# An antibody Fv against a thioredoxin-like ferredoxin

A surface that mixes charged side chains, nonpolar patches and exposed backbone poses a problem of compensation: a binder must repay each polar group for the water it displaces, while fitting closely elsewhere. The target here is such a surface, on the thioredoxin-like [2Fe-2S] ferredoxin from Eubacterium. All structures and binding effects below are computed, not measured.

Target sequence: MDHLQIEVCVCSACILKGAMDIIDSIESLGEVQDITGLQCSIEIKPVSCLGLPGHGKNSPIVRIGDNIIECATMETVMAHIMALA

Starting design: VH: DVQLQESGPSLVKPSQTLSLTCSVTGDSIANGKWSWIRKFPGNRLEYMGFVRNPEDIYYNPSLKSRISITRDTSKNQYYLDLNSVTTEDTATYYCANGRLVYWGQGTLVTVSA VL: DIVLTQSPATLSVTPGNSVSLSCRASQSIDVQLHWYQQKSHESPRLLIKYAPLSISGIPSRFSGSGSGTDFTLSINSVETEDFGMYFCQQSEEYPWTFGGGTKLEIK

The prefixes H: and L: mark the binder's heavy and light chains, and unprefixed residues belong to the target. Numbering is sequential along each chain. Each step modifies the running best, initially the starting design.

## 1. Two positions in CDR-L2

The short version for L:p.Tyr50Trp with L:p.Leu53Met: much worse predicted binding. Beforehand, L:Tyr50 rests on target Pro46, and L:Leu53 covers the nonpolar patch of Val10, Ile15 and Met20. The variant cannot be placed reliably. A bulkier ring or a longer, more flexible chain may spoil the fit. The starting design stands.

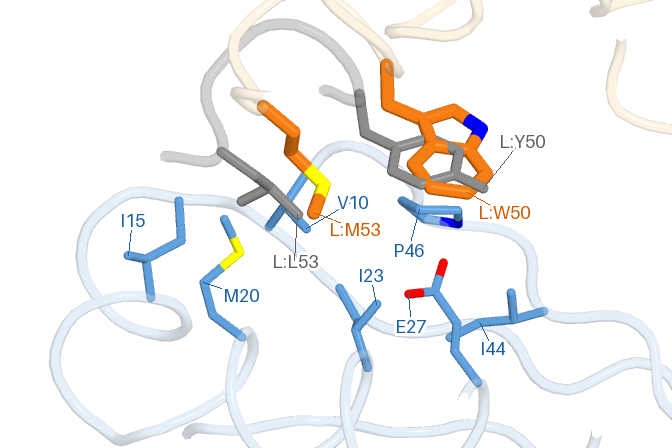
L:p.Tyr50Trp and L:p.Leu53Met are shown near Val10, Ile15, Met20 and Pro46, with old side chains gray, new ones orange and target residues blue. Throughout, dashed lines are the polar contacts of just the one model drawn; only those that persist from model to model count as bonds in the text.

## 2. Serine and glutamate in the heavy chain

Under H:p.Ala30Ser with H:p.Pro54Glu, interaction with the target is expected to be essentially unaffected. Alanine and serine at H:30 both just graze Asp34, and neither residue at H:54 makes a lasting contact. The pair is not adopted.

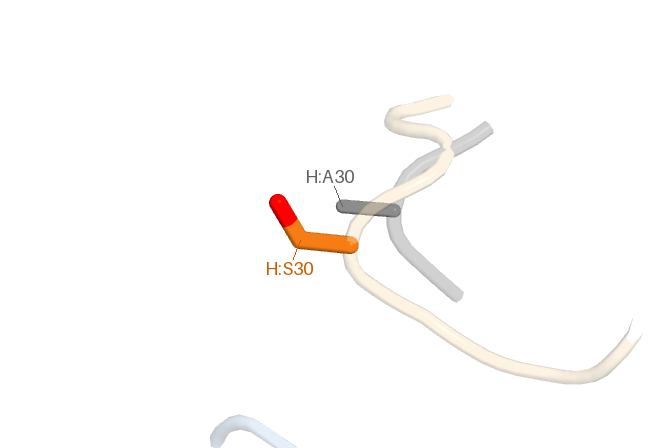
H:p.Ala30Ser is shown with no target residue near enough to draw.

## 3. Two heavy-chain carboxylates

The change is H:p.Asp27Gln with H:p.Glu55Arg, and the modelled hold on the target is tighter. In CDR-H1, H:Asp27 has no stable partner, whereas glutamine lies against target Glu31. Position H:55 stays unengaged, and L:Val31 loses contact with Pro46. Removing negative charge plausibly eases the approach to an acidic helix, though either replacement could be responsible. Both enter the running best.

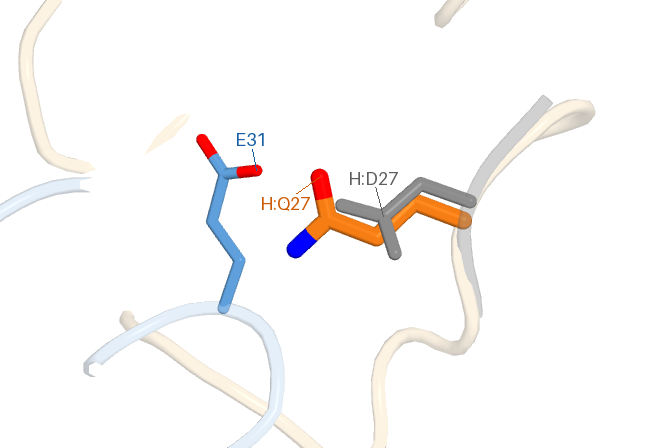
H:p.Asp27Gln is shown beside target Glu31.

## 4. Branched side chains in CDR-H1 and CDR-H3

Grafting H:p.Gln27Val and H:p.Arg99Ile onto the running best greatly loosens its predicted grip. H:Arg99, in CDR-H3, forms salt bridges with Glu27 and Glu31, while isoleucine merely brushes Glu31. Valine gives up the glutamine's contact with Glu31, although L:Val31 regains Pro46. Hydrocarbon seems a poor partner for these carboxylates, and both replacements are dropped.

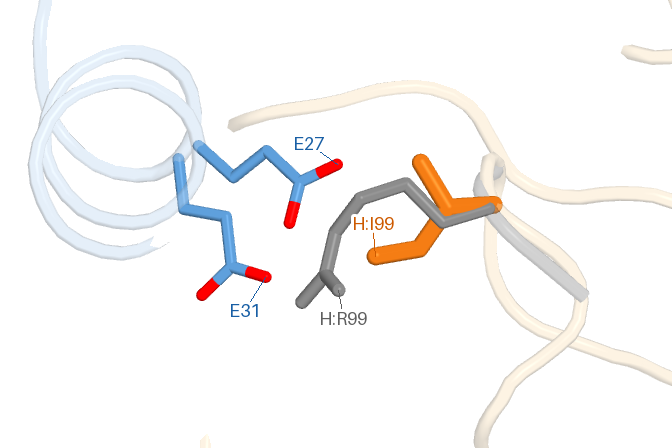
H:p.Arg99Ile is shown with target Glu27 and Glu31.

## 5. Charged residues in CDR-H3 and CDR-L1

In short, H:p.Arg99Asn with L:p.Asp30Phe is predicted to bind far worse. No dependable complex emerges. Asparagine cannot reproduce the arginine's salt bridges, and a phenyl ring cannot replace the hydrogen bonds of L:Asp30 to the backbone and side chain of Ser48. Either loss could matter. The running best is unchanged.

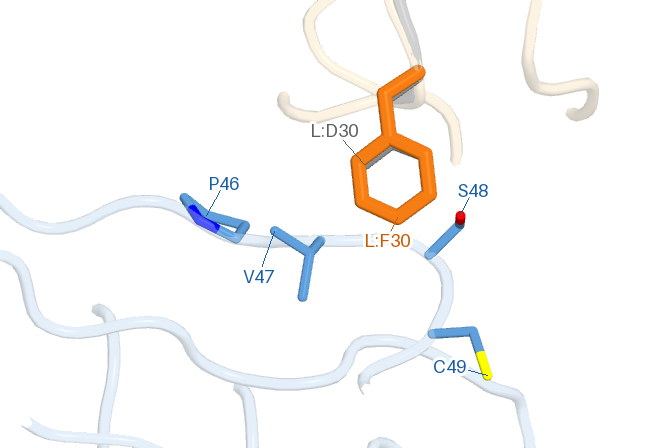
L:p.Asp30Phe is laid onto the earlier design's pose, near target Pro46, Val47, Ser48 and Cys49.

## 6. Positions in CDR-L2 and CDR-L3

With L:p.Pro52Tyr and L:p.Tyr94Arg, the computed interaction is favoured. L:Pro52 only skims Ile15, but tyrosine settles against Val10 and Ile15 and hydrogen-bonds to the Val10 backbone. Meanwhile L:Val31 lets go of Val10. Position L:94 has no persistent contact before or after, so the new tyrosine, combining a nonpolar face with a polar tip, is the likelier contributor, though it is not tested alone. Both are carried forward.

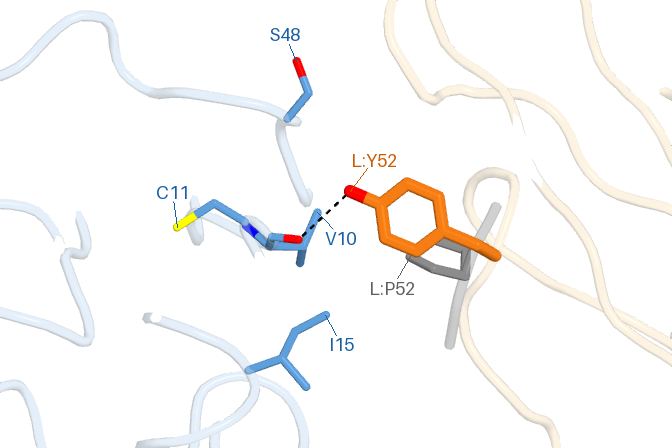
L:p.Pro52Tyr is shown among target Val10, Cys11, Ile15 and Ser48.

## 7. The third loop of each chain

The replacements are H:p.Arg99Gly and L:p.Glu92Gln, and the predicted hold is far looser. In the running best, H:Arg99 pairs with Glu27 and L:Glu92 with Lys45. The variant lacks both charges and finds no trustworthy placement. Lost ion pairs are a reasonable explanation, perhaps compounded by glycine's flexibility. Neither is kept.

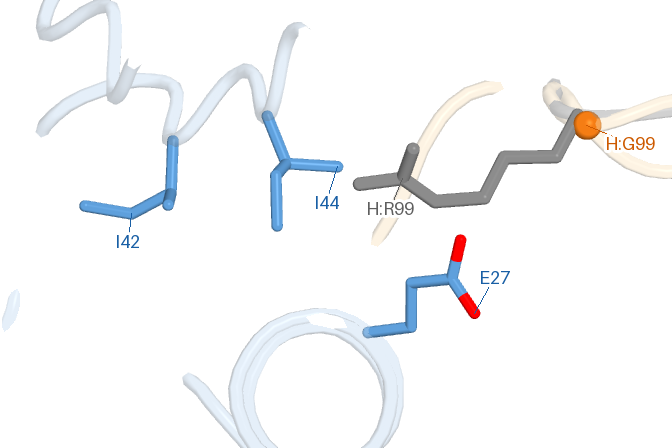
H:p.Arg99Gly is superposed on the earlier design's pose, with target Glu27, Ile42 and Ile44.

## 8. Positions H:30 and H:54

Adding H:p.Ala30Ser and H:p.Pro54Glu to the running best improves its modelled grip. Neither position touches the target consistently, before or after, so the contacts do not explain the gain. The same pair makes no clear difference in step 2, suggesting that its effect depends on the surrounding sequence. This time both are retained.

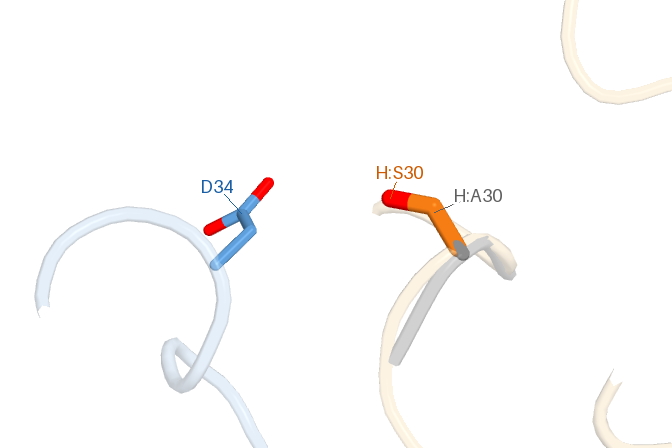
H:p.Ala30Ser is shown with target Asp34.

## 9. Two starting residues restored

The short version for H:p.Gln27Asp with L:p.Tyr52Pro: much weaker predicted binding. Aspartate scarcely reaches Glu31, and proline forfeits the tyrosine's packing and hydrogen bond at Val10. H:Asn31 also loses its hydrogen bond to the Glu31 backbone and its packing against Glu31 and Val32. This supports a role for H:Gln27, L:Tyr52 or both, and both stay.

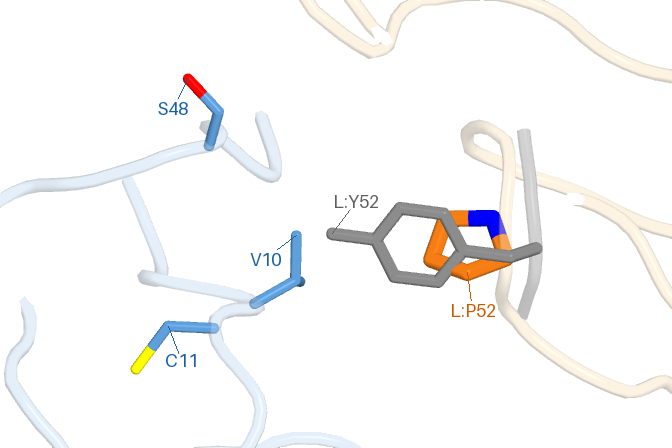
L:p.Tyr52Pro is shown near target Val10, Cys11 and Ser48.

## 10. Valine and proline in CDR-L2

Under L:p.Tyr50Val with L:p.Ser54Pro, interaction is expected to be strongly disfavoured. L:Tyr50 lies on Pro46 and L:Ser54 lightly meets Met20, but the variant's contacts are uncertain. Valine may be too small to cover Pro46, or proline may distort the loop. Together with step 1, this hints that L:50 needs a particular shape. The pair is discarded.

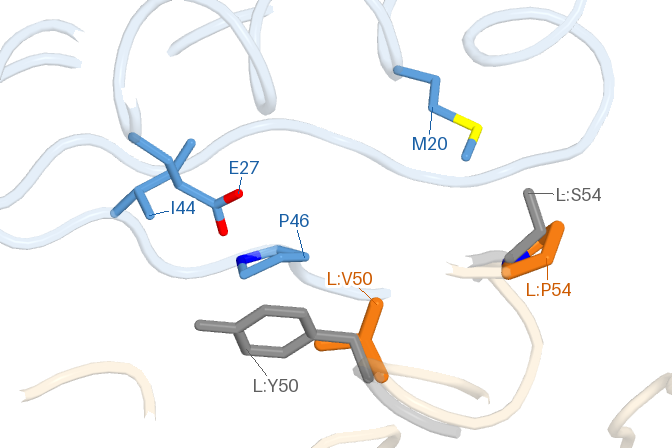
L:p.Tyr50Val and L:p.Ser54Pro are shown with target Met20, Glu27, Ile44 and Pro46.

## 11. Positions H:99 and L:53

The change is H:p.Arg99Ile with L:p.Leu53Tyr, and the computed hold is much looser. No reliable binding mode is found. Isoleucine cannot pair with Glu27 and Glu31, while tyrosine would bring bulk and a hydroxyl to where L:Leu53 meets Val10 and Met20. The missing charge might suffice to explain the result. The running best remains.

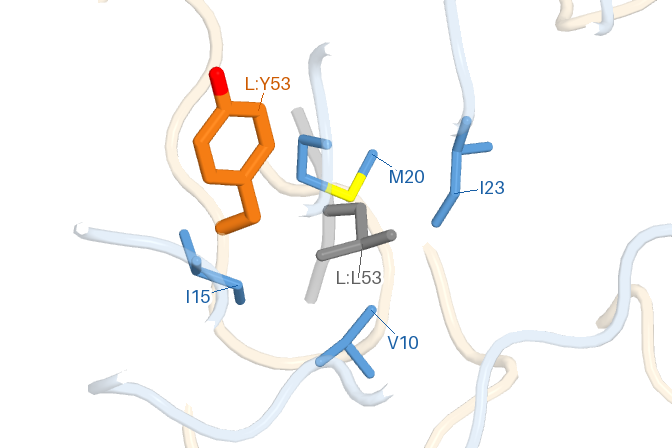
L:p.Leu53Tyr is shown beside target Val10, Ile15, Met20 and Ile23.

## 12. Positions H:31 and H:99

Grafting H:p.Asn31Asp and H:p.Arg99Leu onto the running best sharply loosens its predicted grip. H:Asn31 nestles along Glu31 to Asp34, hydrogen-bonding to the backbones of Glu31, Gln33 and Asp34 and to the Asp34 side chain. The variant's geometry is unresolved, but aspartate lacks the amide's donor group and may repel this acidic stretch, just as leucine removes a countercharge. Both are set aside.

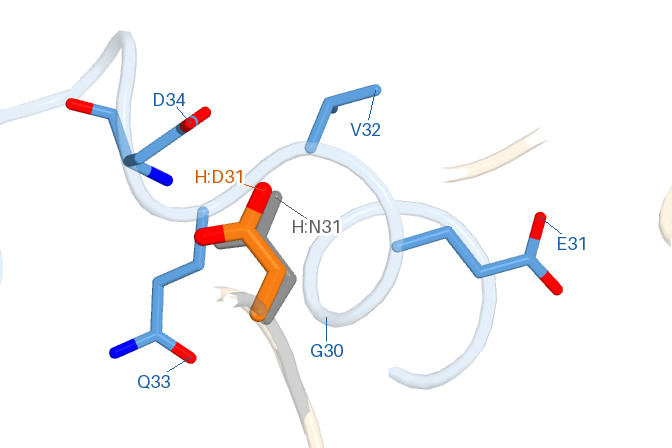
H:p.Asn31Asp is overlaid on the earlier design's pose, alongside target Gly30 to Asp34.

## 13. Lysine at H:99, glutamate at L:32

In brief, H:p.Arg99Lys with L:p.Gln32Glu is predicted to bind worse. Lysine keeps the charge yet loses both salt bridges, making only glancing contact with Ile44. L:Glu32 gains a salt bridge to Lys45, against which glutamine previously rests, but lacks the hydrogen bond to the Pro46 backbone. Arginine's reach and broad guanidinium group may therefore matter beyond charge. Neither replacement is adopted.

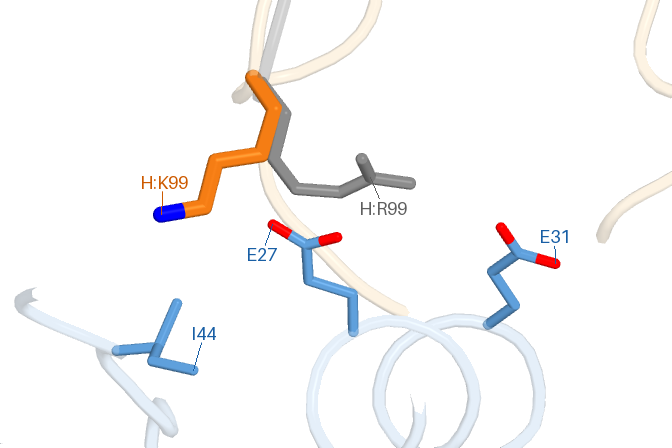
H:p.Arg99Lys is shown with target Glu27, Glu31 and Ile44.

## 14. A serine in each chain

With H:p.Arg99Ser and L:p.Asp30Ser, the modelled interaction is heavily disfavoured. The complex has no well-defined arrangement. Short, neutral serine cannot form the salt bridges to Glu27 and Glu31, and may not reproduce the aspartate's hydrogen bonds to Ser48. The running best stands.

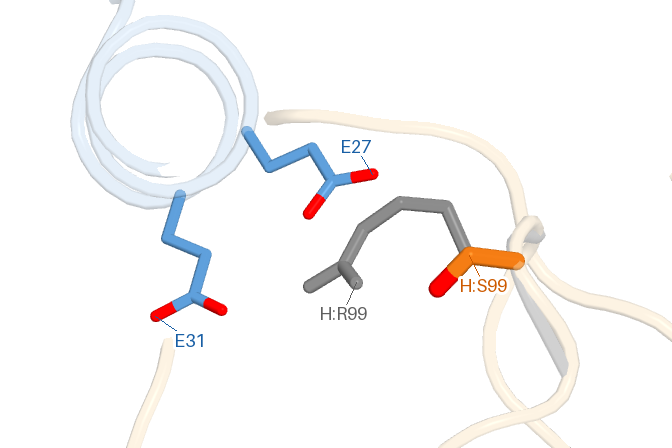
H:p.Arg99Ser is placed on the earlier design's pose, near target Glu27 and Glu31.

## 15. Asparagine at H:99, phenylalanine at L:53

The replacements are H:p.Arg99Asn and L:p.Leu53Phe, and the expected hold is far looser. Asparagine keeps none of the arginine's contacts. Phenylalanine adds Ile15 to the leucine's partners, Val10 and Met20, but neighbouring L:Tyr52 loses its packing against Val10. The added nonpolar contact apparently cannot offset these losses, and the pair is dropped.

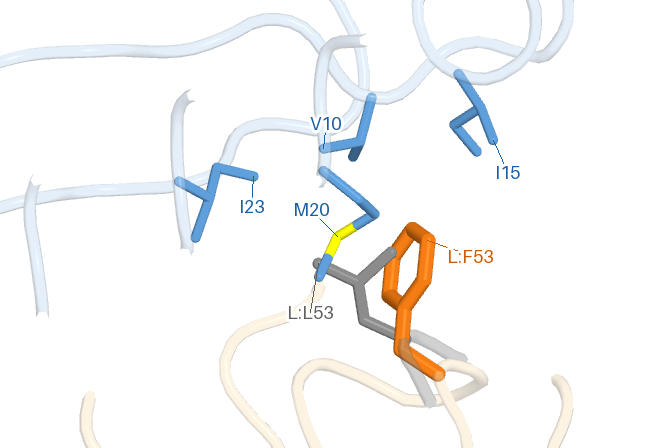
L:p.Leu53Phe is shown among target Val10, Ile15, Met20 and Ile23.

## What the target asks of a binder

The overall best is the design from step 8, predicted to bind far better than the start. It carries H:p.Asp27Gln, H:p.Ala30Ser, H:p.Pro54Glu, H:p.Glu55Arg, L:p.Pro52Tyr and L:p.Tyr94Arg, and its interface is modelled with confidence.

Final design: VH: DVQLQESGPSLVKPSQTLSLTCSVTGQSISNGKWSWIRKFPGNRLEYMGFVRNERDIYYNPSLKSRISITRDTSKNQYYLDLNSVTTEDTATYYCANGRLVYWGQGTLVTVSA VL: DIVLTQSPATLSVTPGNSVSLSCRASQSIDVQLHWYQQKSHESPRLLIKYAYLSISGIPSRFSGSGSGTDFTLSINSVETEDFGMYFCQQSEERPWTFGGGTKLEIK

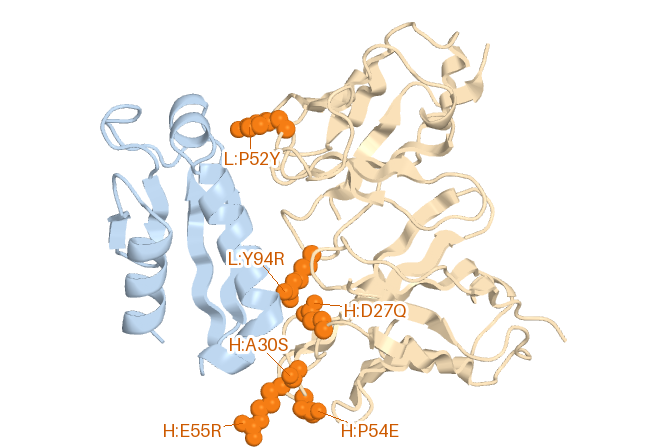
The final complex is shown with the target pale blue, the binder pale orange and side chains that differ from the start as orange spheres.

Along the acidic helical face, the predictions favour cations and neutral amides: H:Arg99 at Glu27 and Glu31, framework L:Lys49 at Asp24 and Glu27, and H:Gln27 and H:Asn31 around Glu31. Every variant lacking H:Arg99 fares worse, although each also carries a second replacement.

Along the strand and its flanking loops, the favoured design matches individual groups. H:Lys33 pairs with Glu43 and L:Glu92 with Lys45, while H:Arg52, L:Gln32 and L:Asp30 hydrogen-bond to the backbone at Gln39, Pro46 and Ser48 respectively. Nonpolar cover comes from L:Tyr50 on Pro46, L:Val31 on Val47, L:Leu53 on Val10 and Met20, and L:Tyr52, which also bonds to the Val10 backbone.

Within the limits of paired replacements, the predictions favour keeping these partners and avoiding carboxylates at H:27 and H:31, substitutes for arginine at H:99, and changes of shape at L:50 and L:53.